# Interface mutations in a nanobody against a DUF3107 protein

The target was the DUF3107 domain-containing protein from Thermomonosporaceae.

Target sequence: MQVRIGVQNVPKELVVDTALSADEVQDALREALSGPDGVLVLKDRRAGRIVIPAGRVGYLEISEDEQRSVGFGTQYT

Starting nanobody, numbered sequentially: QVQLQESGGGLVQPGGSLRLSCAASGSIEYLASMGWYRQAPGKQRELVAAILRSGRTKYADSVKGRFTISRDNAKNTVYLQMNSLKPEDTAVYYCTAKSYIEDGDYWGQGTQVTVSS

Co-folded model of the target and the binder:
């Protein structure tokens, strides 16, 4: 799954190919923002571990293939 | 680097209850999610329940209202409370975990749950 990350004051968007689901990526950011000095940590399949200070994250664009979601009706609540 | 140990399986009558436990050890700081899959003989493995690091949960439709997943952060242990058990719940139940920093999933050895009249 591809995640595009905007970092404050960095004009080039960072692109990560992660094995995590969209919900797991969103949860990772939520957890990173919940504490002081938190970091967003993701594994890119090619570049290895990506670490970004959570306070510098401007946005995540999460692209999930709809065909992967053919399973019956489960969502995190 | 992560080890998962399931316990709590067994034989139970229809309508009964069981509680499964899964203790995680090793490099557990970066676990993104934990959960349970099950596989009955001759069937494909299916998701039963999962819990995110934040505590958000999801369930297969076939177990909603009967099964509850929970987590004890101090013990790094995930539980599956299974109530109102039916013969169709008979399967090997596998604990699973996914890491932020590693490709692939971790799997336990599995624990047998048998619901028989």
């Amino acid at each position: 799954m591809q995640v595009r990350i905007g970092v404050q004051n960095v004009p080039k968007e960072l692109v990560v190919d992660t094995a995590l689901s969209a919900d797991e990526v969103q949860d990772a950011l939520r957890e990173a923002l919940s504490g002081p000095d938190g970091v967003l940590v993701l594994k890119d399949r090619r570049a290895g571990r990506i670490v970004i200070p959570a306070g510098r994250v401007g946005y995540l664009e999460i692209s999930e293939d709809e065909q992967r979601s053919v399973g019956f009706g489960t969502q995190y609540t | 680097q992560v080890q998962l140990q399931e316990s709590g399986g067994g034989l139970v009558q229809p309508g009964g209850s069981l509680r499964l436990s899964c203790a995680a050890s090793g490099s557990i700081e970066y676990l993104a999610s934990m959960g349970w899959y099950r596989q009955a003989p001759g069937k494909q493995r299916e998701l039963v329940a999962a819990i995110l690091r934040s505590g958000r949960t999801k369930y297969a439709d076939s177990v909603k209202g009967r099964f509850t997943i929970s987590r004890d952060n101090a013990k790094n242990t995930v539980y599956l409370q299974m109530n109102s058990l039916k013969p169709e719940d008979t399967a090997v139940y596998y604990c699973t975990a996914k890491s932020y920093i590693e490709d692939g999933d971790y799997w336990g050895q599995g624990t047998q749950v048998t619901v028989s009249s």

All structures and binding outcomes were predicted by computation, not measured.

## CDR2 and CDR3

The first mutant, Ile51Val/Leu52Met/Arg53His/Ile101Tyr, was compared with the starting design as the reference. Binder Leu52 had rested against target Glu24, Asp27 and Tyr76, Arg53 against Asp27 and Glu31, and Ile101 against Arg49, while Ile51 grazed Tyr76. With these mutations, the binder was predicted to hold the target far less firmly. No reliable complex emerged, so the loss could not be traced to any contact.

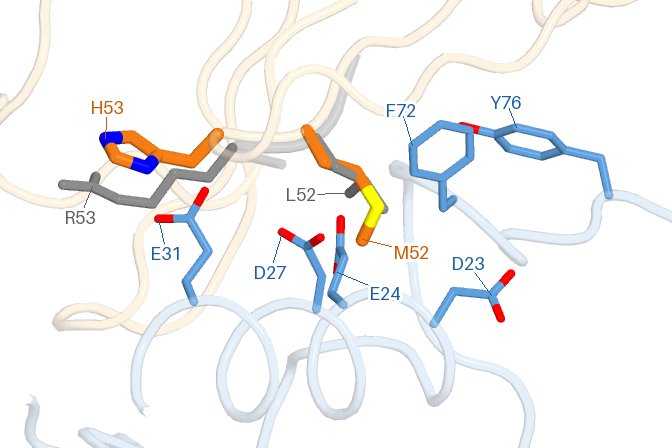
Leu52Met/Arg53His near target Glu24, Asp27, Glu31 and Tyr76, with old side chains gray, new ones orange and target residues blue. Each close-up shows one of several predicted models, with close polar atoms joined by dashes; some don't hold up in repeat predictions, and the text doesn't count them.

Tyr100Ile replaced a CDR3 residue that touched target Leu20 and Ala28 and shared a backbone hydrogen bond with target Lys43. The mutant was expected to bind more tightly than the reference, and took its place. Ile100 lacked that hydrogen bond but lay against target Leu20 and Val41, and binder Ala32 gained contact with target Glu24. An aliphatic side chain probably fitted this hydrophobic patch better than the bulky phenol.

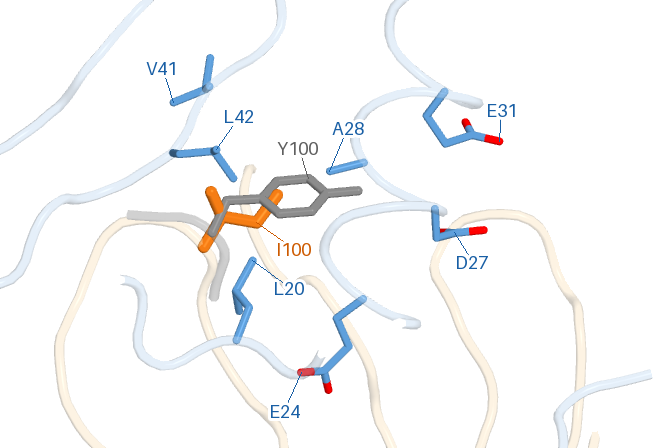
Tyr100Ile among target Leu20, Ala28 and Val41.

In Ala32Thr/Lys98Arg/Asp105Pro, binder Ala32 had touched target Glu24, Lys98 had lain along target Leu20 and formed a salt bridge with Glu24, and Asp105 had no lasting contact. In terms of binding, the mutations presumably made the binder inferior to the reference. Arg98 kept the salt bridge but lost the lysine's packing, which may have outweighed the new salt bridges in CDR2.

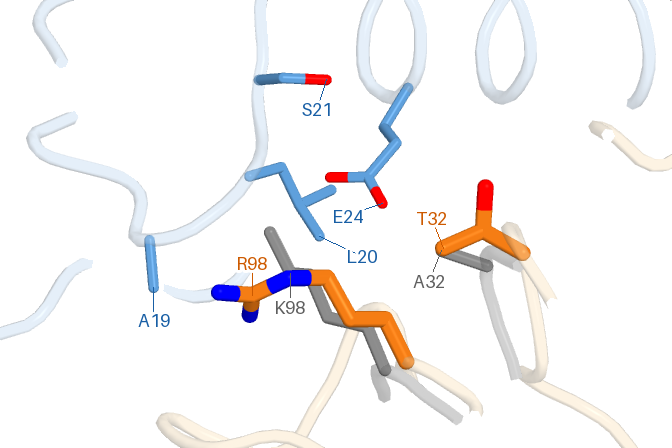
Ala32Thr/Lys98Arg beside target Leu20 and Glu24.

Arg53Asn/Arg56Thr/Lys58Gly/Tyr59Trp altered CDR2, where Arg53 met target Asp27 and Glu31, Arg56 and Lys58 lined the target's Gln75–Thr77 loop segment, and Tyr59 grazed target Thr74. The mutant lost much of its predicted affinity. Asn53 and Trp59 preserved their predecessors' contacts, but Thr56 and Gly58 gave up the packing around target Tyr76, a likely source of the loss.

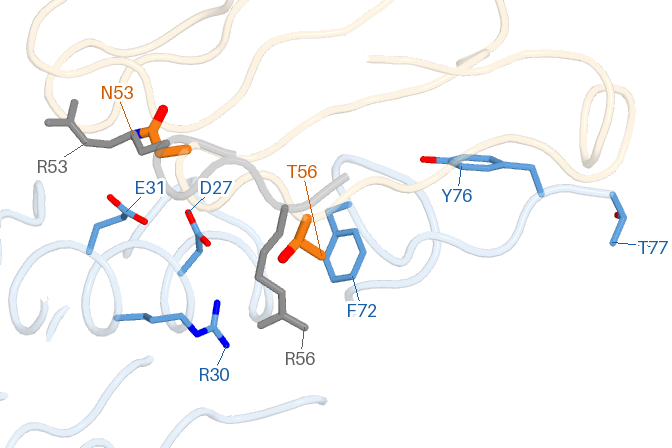
Arg53Asn/Arg56Thr with target Asp27, Glu31, Tyr76 and Thr77.

Lys98Arg was next tested alone, replacing the lysine that contacted target Leu20 and Glu24. According to the structural model, it decreased binding. Arg98 retained both contacts, including the salt bridge, and also reached target Val70 and Phe72, so the contacts did not explain the decline.

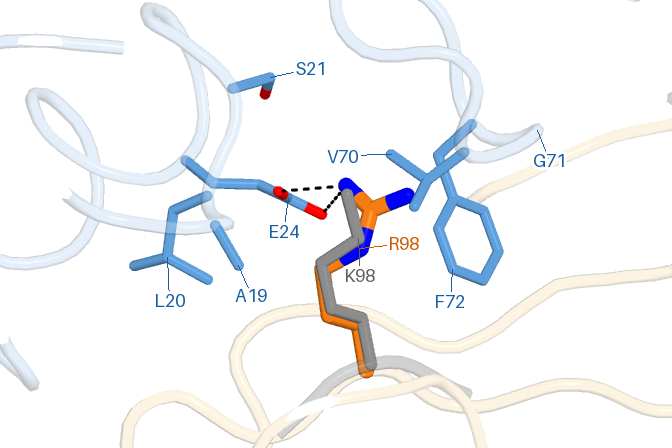
Lys98Arg with target Leu20, Glu24, Val70 and Phe72.

Ala50Phe/Arg56Tyr/Lys98Ala/Ile100Asp changed two binder residues that touched target Tyr76, the lysine paired with target Glu24, and the isoleucine against target Leu20 and Val41. With these mutations, the modelled binder held the target far less firmly. It could not be placed with confidence. Removing a salt bridge, putting a charge in a hydrophobic patch and crowding Tyr76 were all plausible causes.

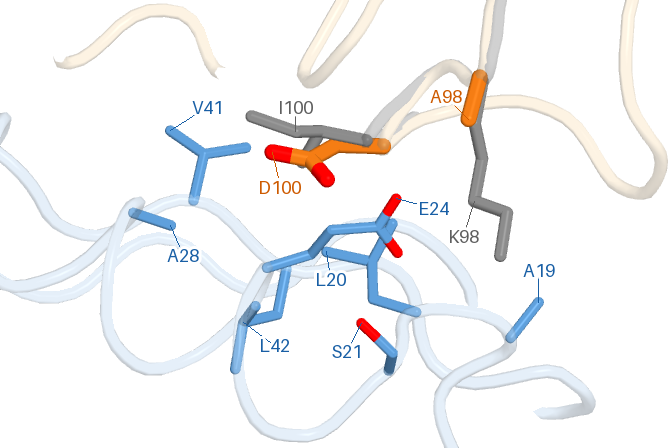
Lys98Ala/Ile100Asp laid onto the reference pose, near target Leu20, Glu24 and Val41.

In Ile28Val/Ala32Thr/Lys98Arg/Ile100Leu, binder Ile28 had no persistent partner, Ala32 and Lys98 met target Glu24, and Ile100 met target Leu20 and Val41. The mutant was expected to bind more tightly, and became the reference. Leu100 rested on target Ala28 and restored the backbone hydrogen bond to Lys43. Arg98 paired with target Glu24 and bonded to the Ala19 backbone, while binder Arg56 gained a salt bridge to target Asp23. Because Lys98Arg alone had been unfavorable, the gain apparently depended on its companions, although none was tested singly.

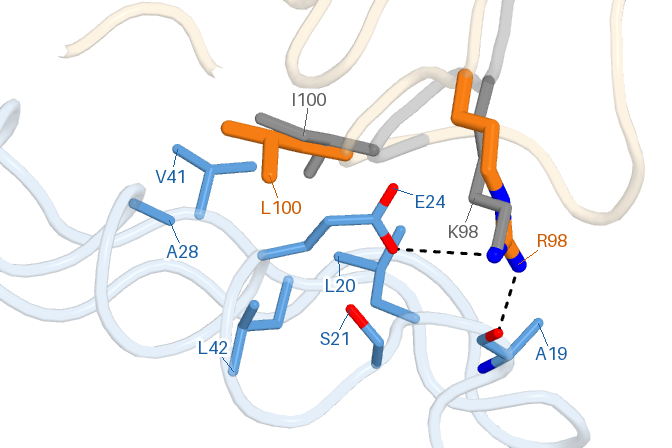
Lys98Arg/Ile100Leu among target Ala19, Leu20, Glu24 and Ala28.

## Around the target's C-terminal loop and helix

Lys58His replaced a binder lysine lying along target Thr74, Gln75 and Tyr76. For binding, this presumably made the mutant far inferior to the reference. His58 only brushed target Asp23, the binder shifted, and its Ala50 and Leu52 both lost contact with target Tyr76. The long, flexible lysine probably supported the target loop in a way that a shorter ring could not.

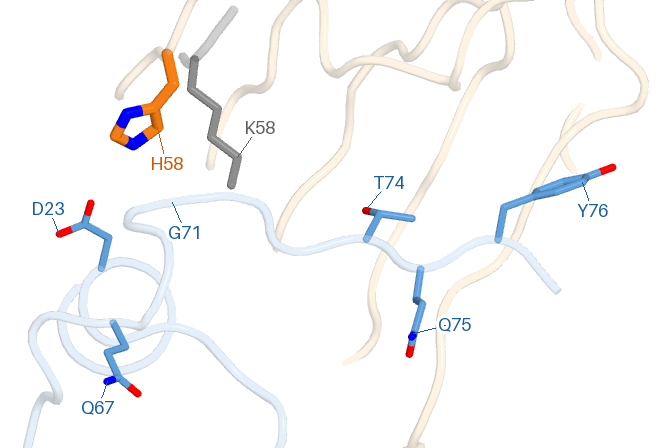
Lys58His with target Asp23, Thr74, Gln75 and Tyr76.

Arg53Val/Arg98Tyr/Leu100Met changed the binder's partners for target Asp27 and Glu31, Ala19 and Glu24, and Ala28 and Lys43, respectively. The mutant suffered a large loss of computed affinity. No dependable pose was found. Tyr98 could not supply a positive charge opposite target Glu24, which may have contributed.

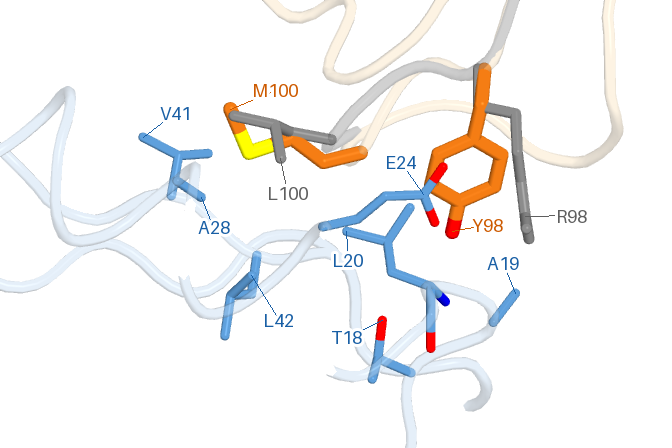
Arg98Tyr/Leu100Met laid onto the reference pose, near target Ala19, Glu24 and Ala28.

In Arg53Lys/Arg56Gly/Gly104Asp, binder Arg53 had contacted target Asp27 and Glu31, Arg56 had engaged target Asp23, Tyr76 and Thr77, and Gly104 had no stable contact. According to the model, binding was essentially unaffected, and the reference was retained. Lys53 kept the arginine's contacts, whereas Gly56 scarcely reached the target. New contacts from binder Ser33 and Tyr37 to the target's Gly71–Phe72 segment may have compensated.

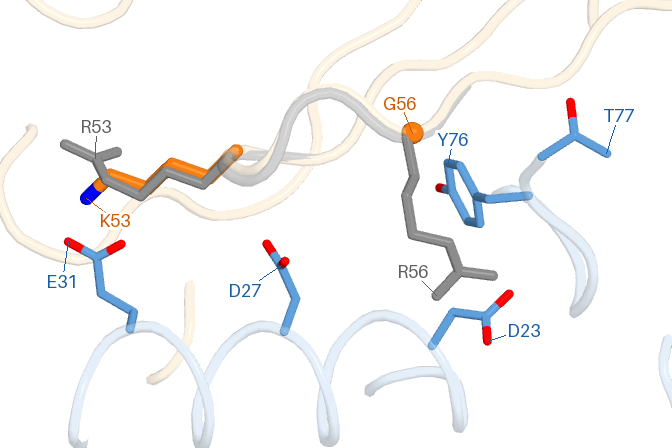
Arg53Lys/Arg56Gly with target Asp23, Asp27, Glu31 and Tyr76.

Leu52Met/Thr57Leu/Tyr59Trp/Glu102Arg replaced the leucine between the target helix and Tyr76, the threonine whose backbone bonded to target Thr77, and two residues that grazed target Thr74 and Lys43. With these mutations, the binder was predicted to hold the target much less firmly. Its placement was uncertain, as in the earlier mutant containing Leu52Met, but neither isolated that mutation.

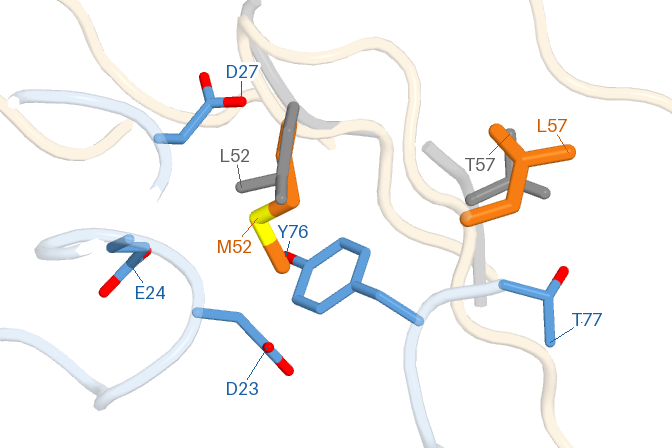
Leu52Met/Thr57Leu laid onto the reference pose, near target Glu24, Asp27, Tyr76 and Thr77.

Arg53Lys/Gly104Asp/Asp105Pro altered the arginine against target Asp27 and Glu31 and two CDR3 residues without lasting contacts. The mutant was expected to bind more tightly, and was carried forward as the reference. Lys53 kept only the Glu31 contact, and binder Thr57 gained a further hydrogen bond to target Thr77. Asp104 and Pro105 stayed out of the interface, though they may have influenced the shape of CDR3. The contacts offered no clear explanation.

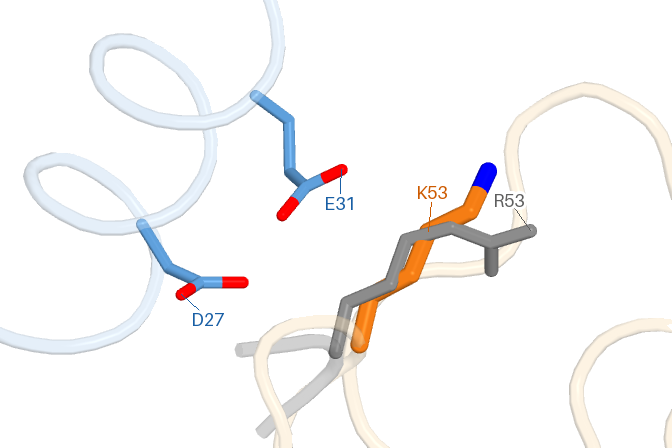
Arg53Lys beside target Asp27 and Glu31.

## CDR1, CDR2 and neighboring contacts

In Ser33Ala/Thr57Ser/Ile101Val, binder Ser33 had hydrogen-bonded to target Glu24, Thr57 had bonded to target Thr77, and Ile101 had touched target Arg49. The mutations presumably left the binder inferior to the reference in binding. Ser57 and Val101 preserved their contacts, but Ala33 lacked the hydroxyl needed to bond to Glu24, making it the likeliest, though unproven, cause.

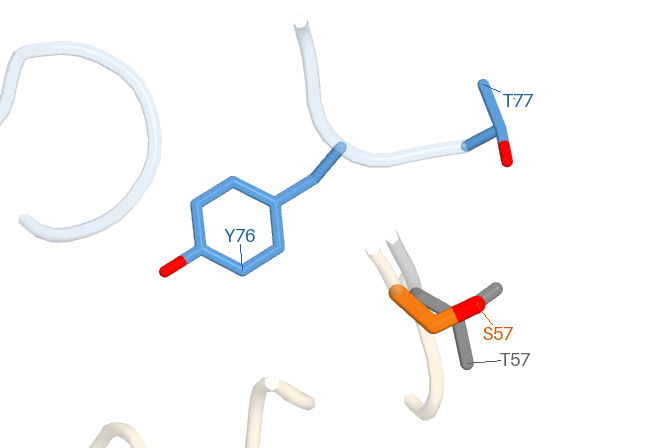
Thr57Ser beside target Tyr76 and Thr77.

Ser54Ile replaced a binder serine that hydrogen-bonded to target Asp27. The mutant lost predicted affinity. Ile54 leaned against target Asp27 and Arg30, and binder Lys53 gained a salt bridge to target Glu31. These gains apparently did not offset exchanging a hydrogen-bond donor for a nonpolar group beside a carboxylate.

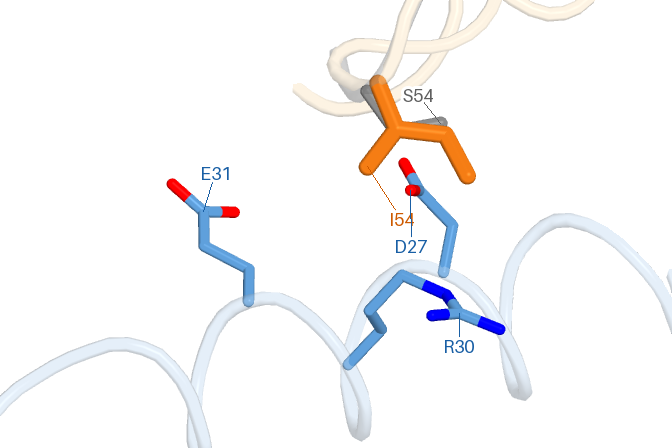
Ser54Ile with target Asp27, Arg30 and Glu31.

Thr32Lys/Leu52Phe/Ser54Arg enlarged three binder residues facing the target helix: Thr32 had skimmed it, Leu52 had nestled between it and target Tyr76, and Ser54 had bonded to target Asp27. According to the model, the mutations greatly decreased binding. No credible complex was obtained. The added bulk may have prevented a close approach, even though positive charges might seem suited to this acidic surface.

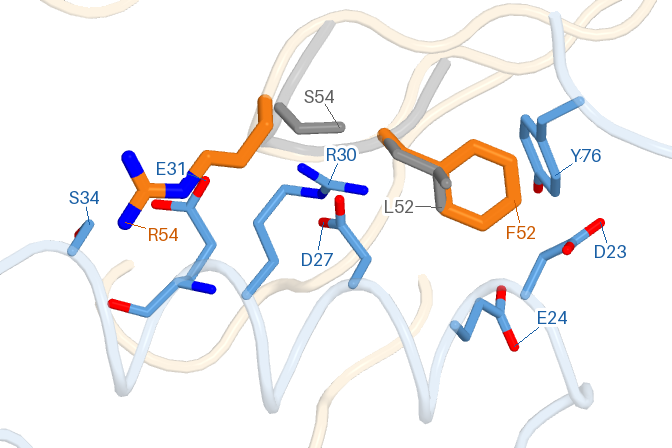
Leu52Phe/Ser54Arg laid onto the reference pose, near target Glu24, Asp27, Arg30 and Tyr76.

In Ile51Leu/Lys58Asn/Ile101Val, binder Ile51 had grazed target Tyr76, Lys58 had lain against target Thr74 and Tyr76, and Ile101 had met target Arg49. The mutant's predicted affinity fell sharply. Val101 kept its contact, and Asn58 touched target Tyr76 and bonded to the Gln75 backbone. However, Leu51 made no lasting contact, and binder Ser33 and Leu52 no longer packed against target Glu24. The CDR2 mutations may therefore have loosened the fit against the helix.

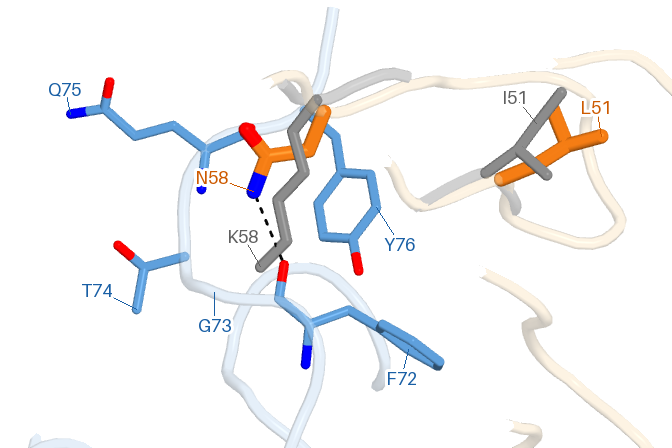
Ile51Leu/Lys58Asn with target Thr74, Gln75 and Tyr76.

## The whole interface

The best design carried Ile28Val/Ala32Thr/Arg53Lys/Lys98Arg/Tyr100Leu/Gly104Asp/Asp105Pro. It was predicted to bind far better than the starting nanobody, with a confidently modelled interface.

Final sequence: QVQLQESGGGLVQPGGSLRLSCAASGSVEYLTSMGWYRQAPGKQRELVAAILKSGRTKYADSVKGRFTISRDNAKNTVYLQMNSLKPEDTAVYYCTARSLIEDDPYWGQGTQVTVSS

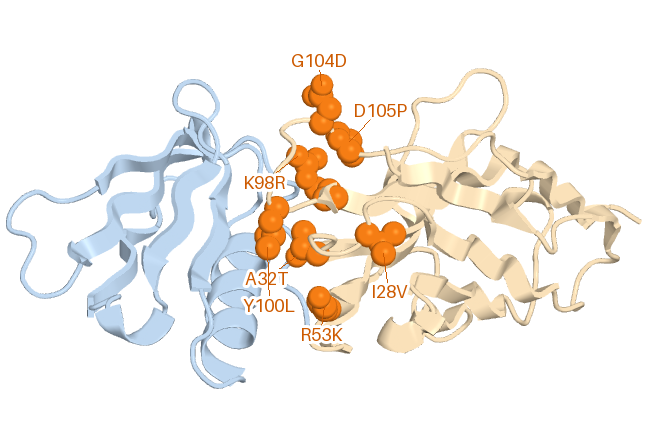
The final complex, with the target pale blue, the binder pale orange and side chains that differ from the start as orange spheres.

The predictions favored small hydrogen-bond donors facing the target's acidic helix, with binder Ser33 at target Glu24 and Ser54 at Asp27. At binder position 100 they favored isoleucine or leucine, against the hydrophobic patch formed by target Leu20, Ala28 and Val41. Every reference kept a basic residue at position 98, although arginine's value depended on context and it made no steady contact in the final model.

The target's C-terminal loop was best accommodated by binder Ala50, Leu52 and Lys58 around target Tyr76, with the binder backbone at position 57 bonded to target Thr77. Every mutant lacking Lys58 fared far worse, whereas Arg56 was dispensable in one combination. The predictions argued against replacing Lys58 or placing a nonpolar side chain at position 54. Less directly, since the evidence came from combined mutations, they disfavored losing the hydroxyl at 33, methionine or phenylalanine at 52, a neutral residue at 98 and a negative charge at 100.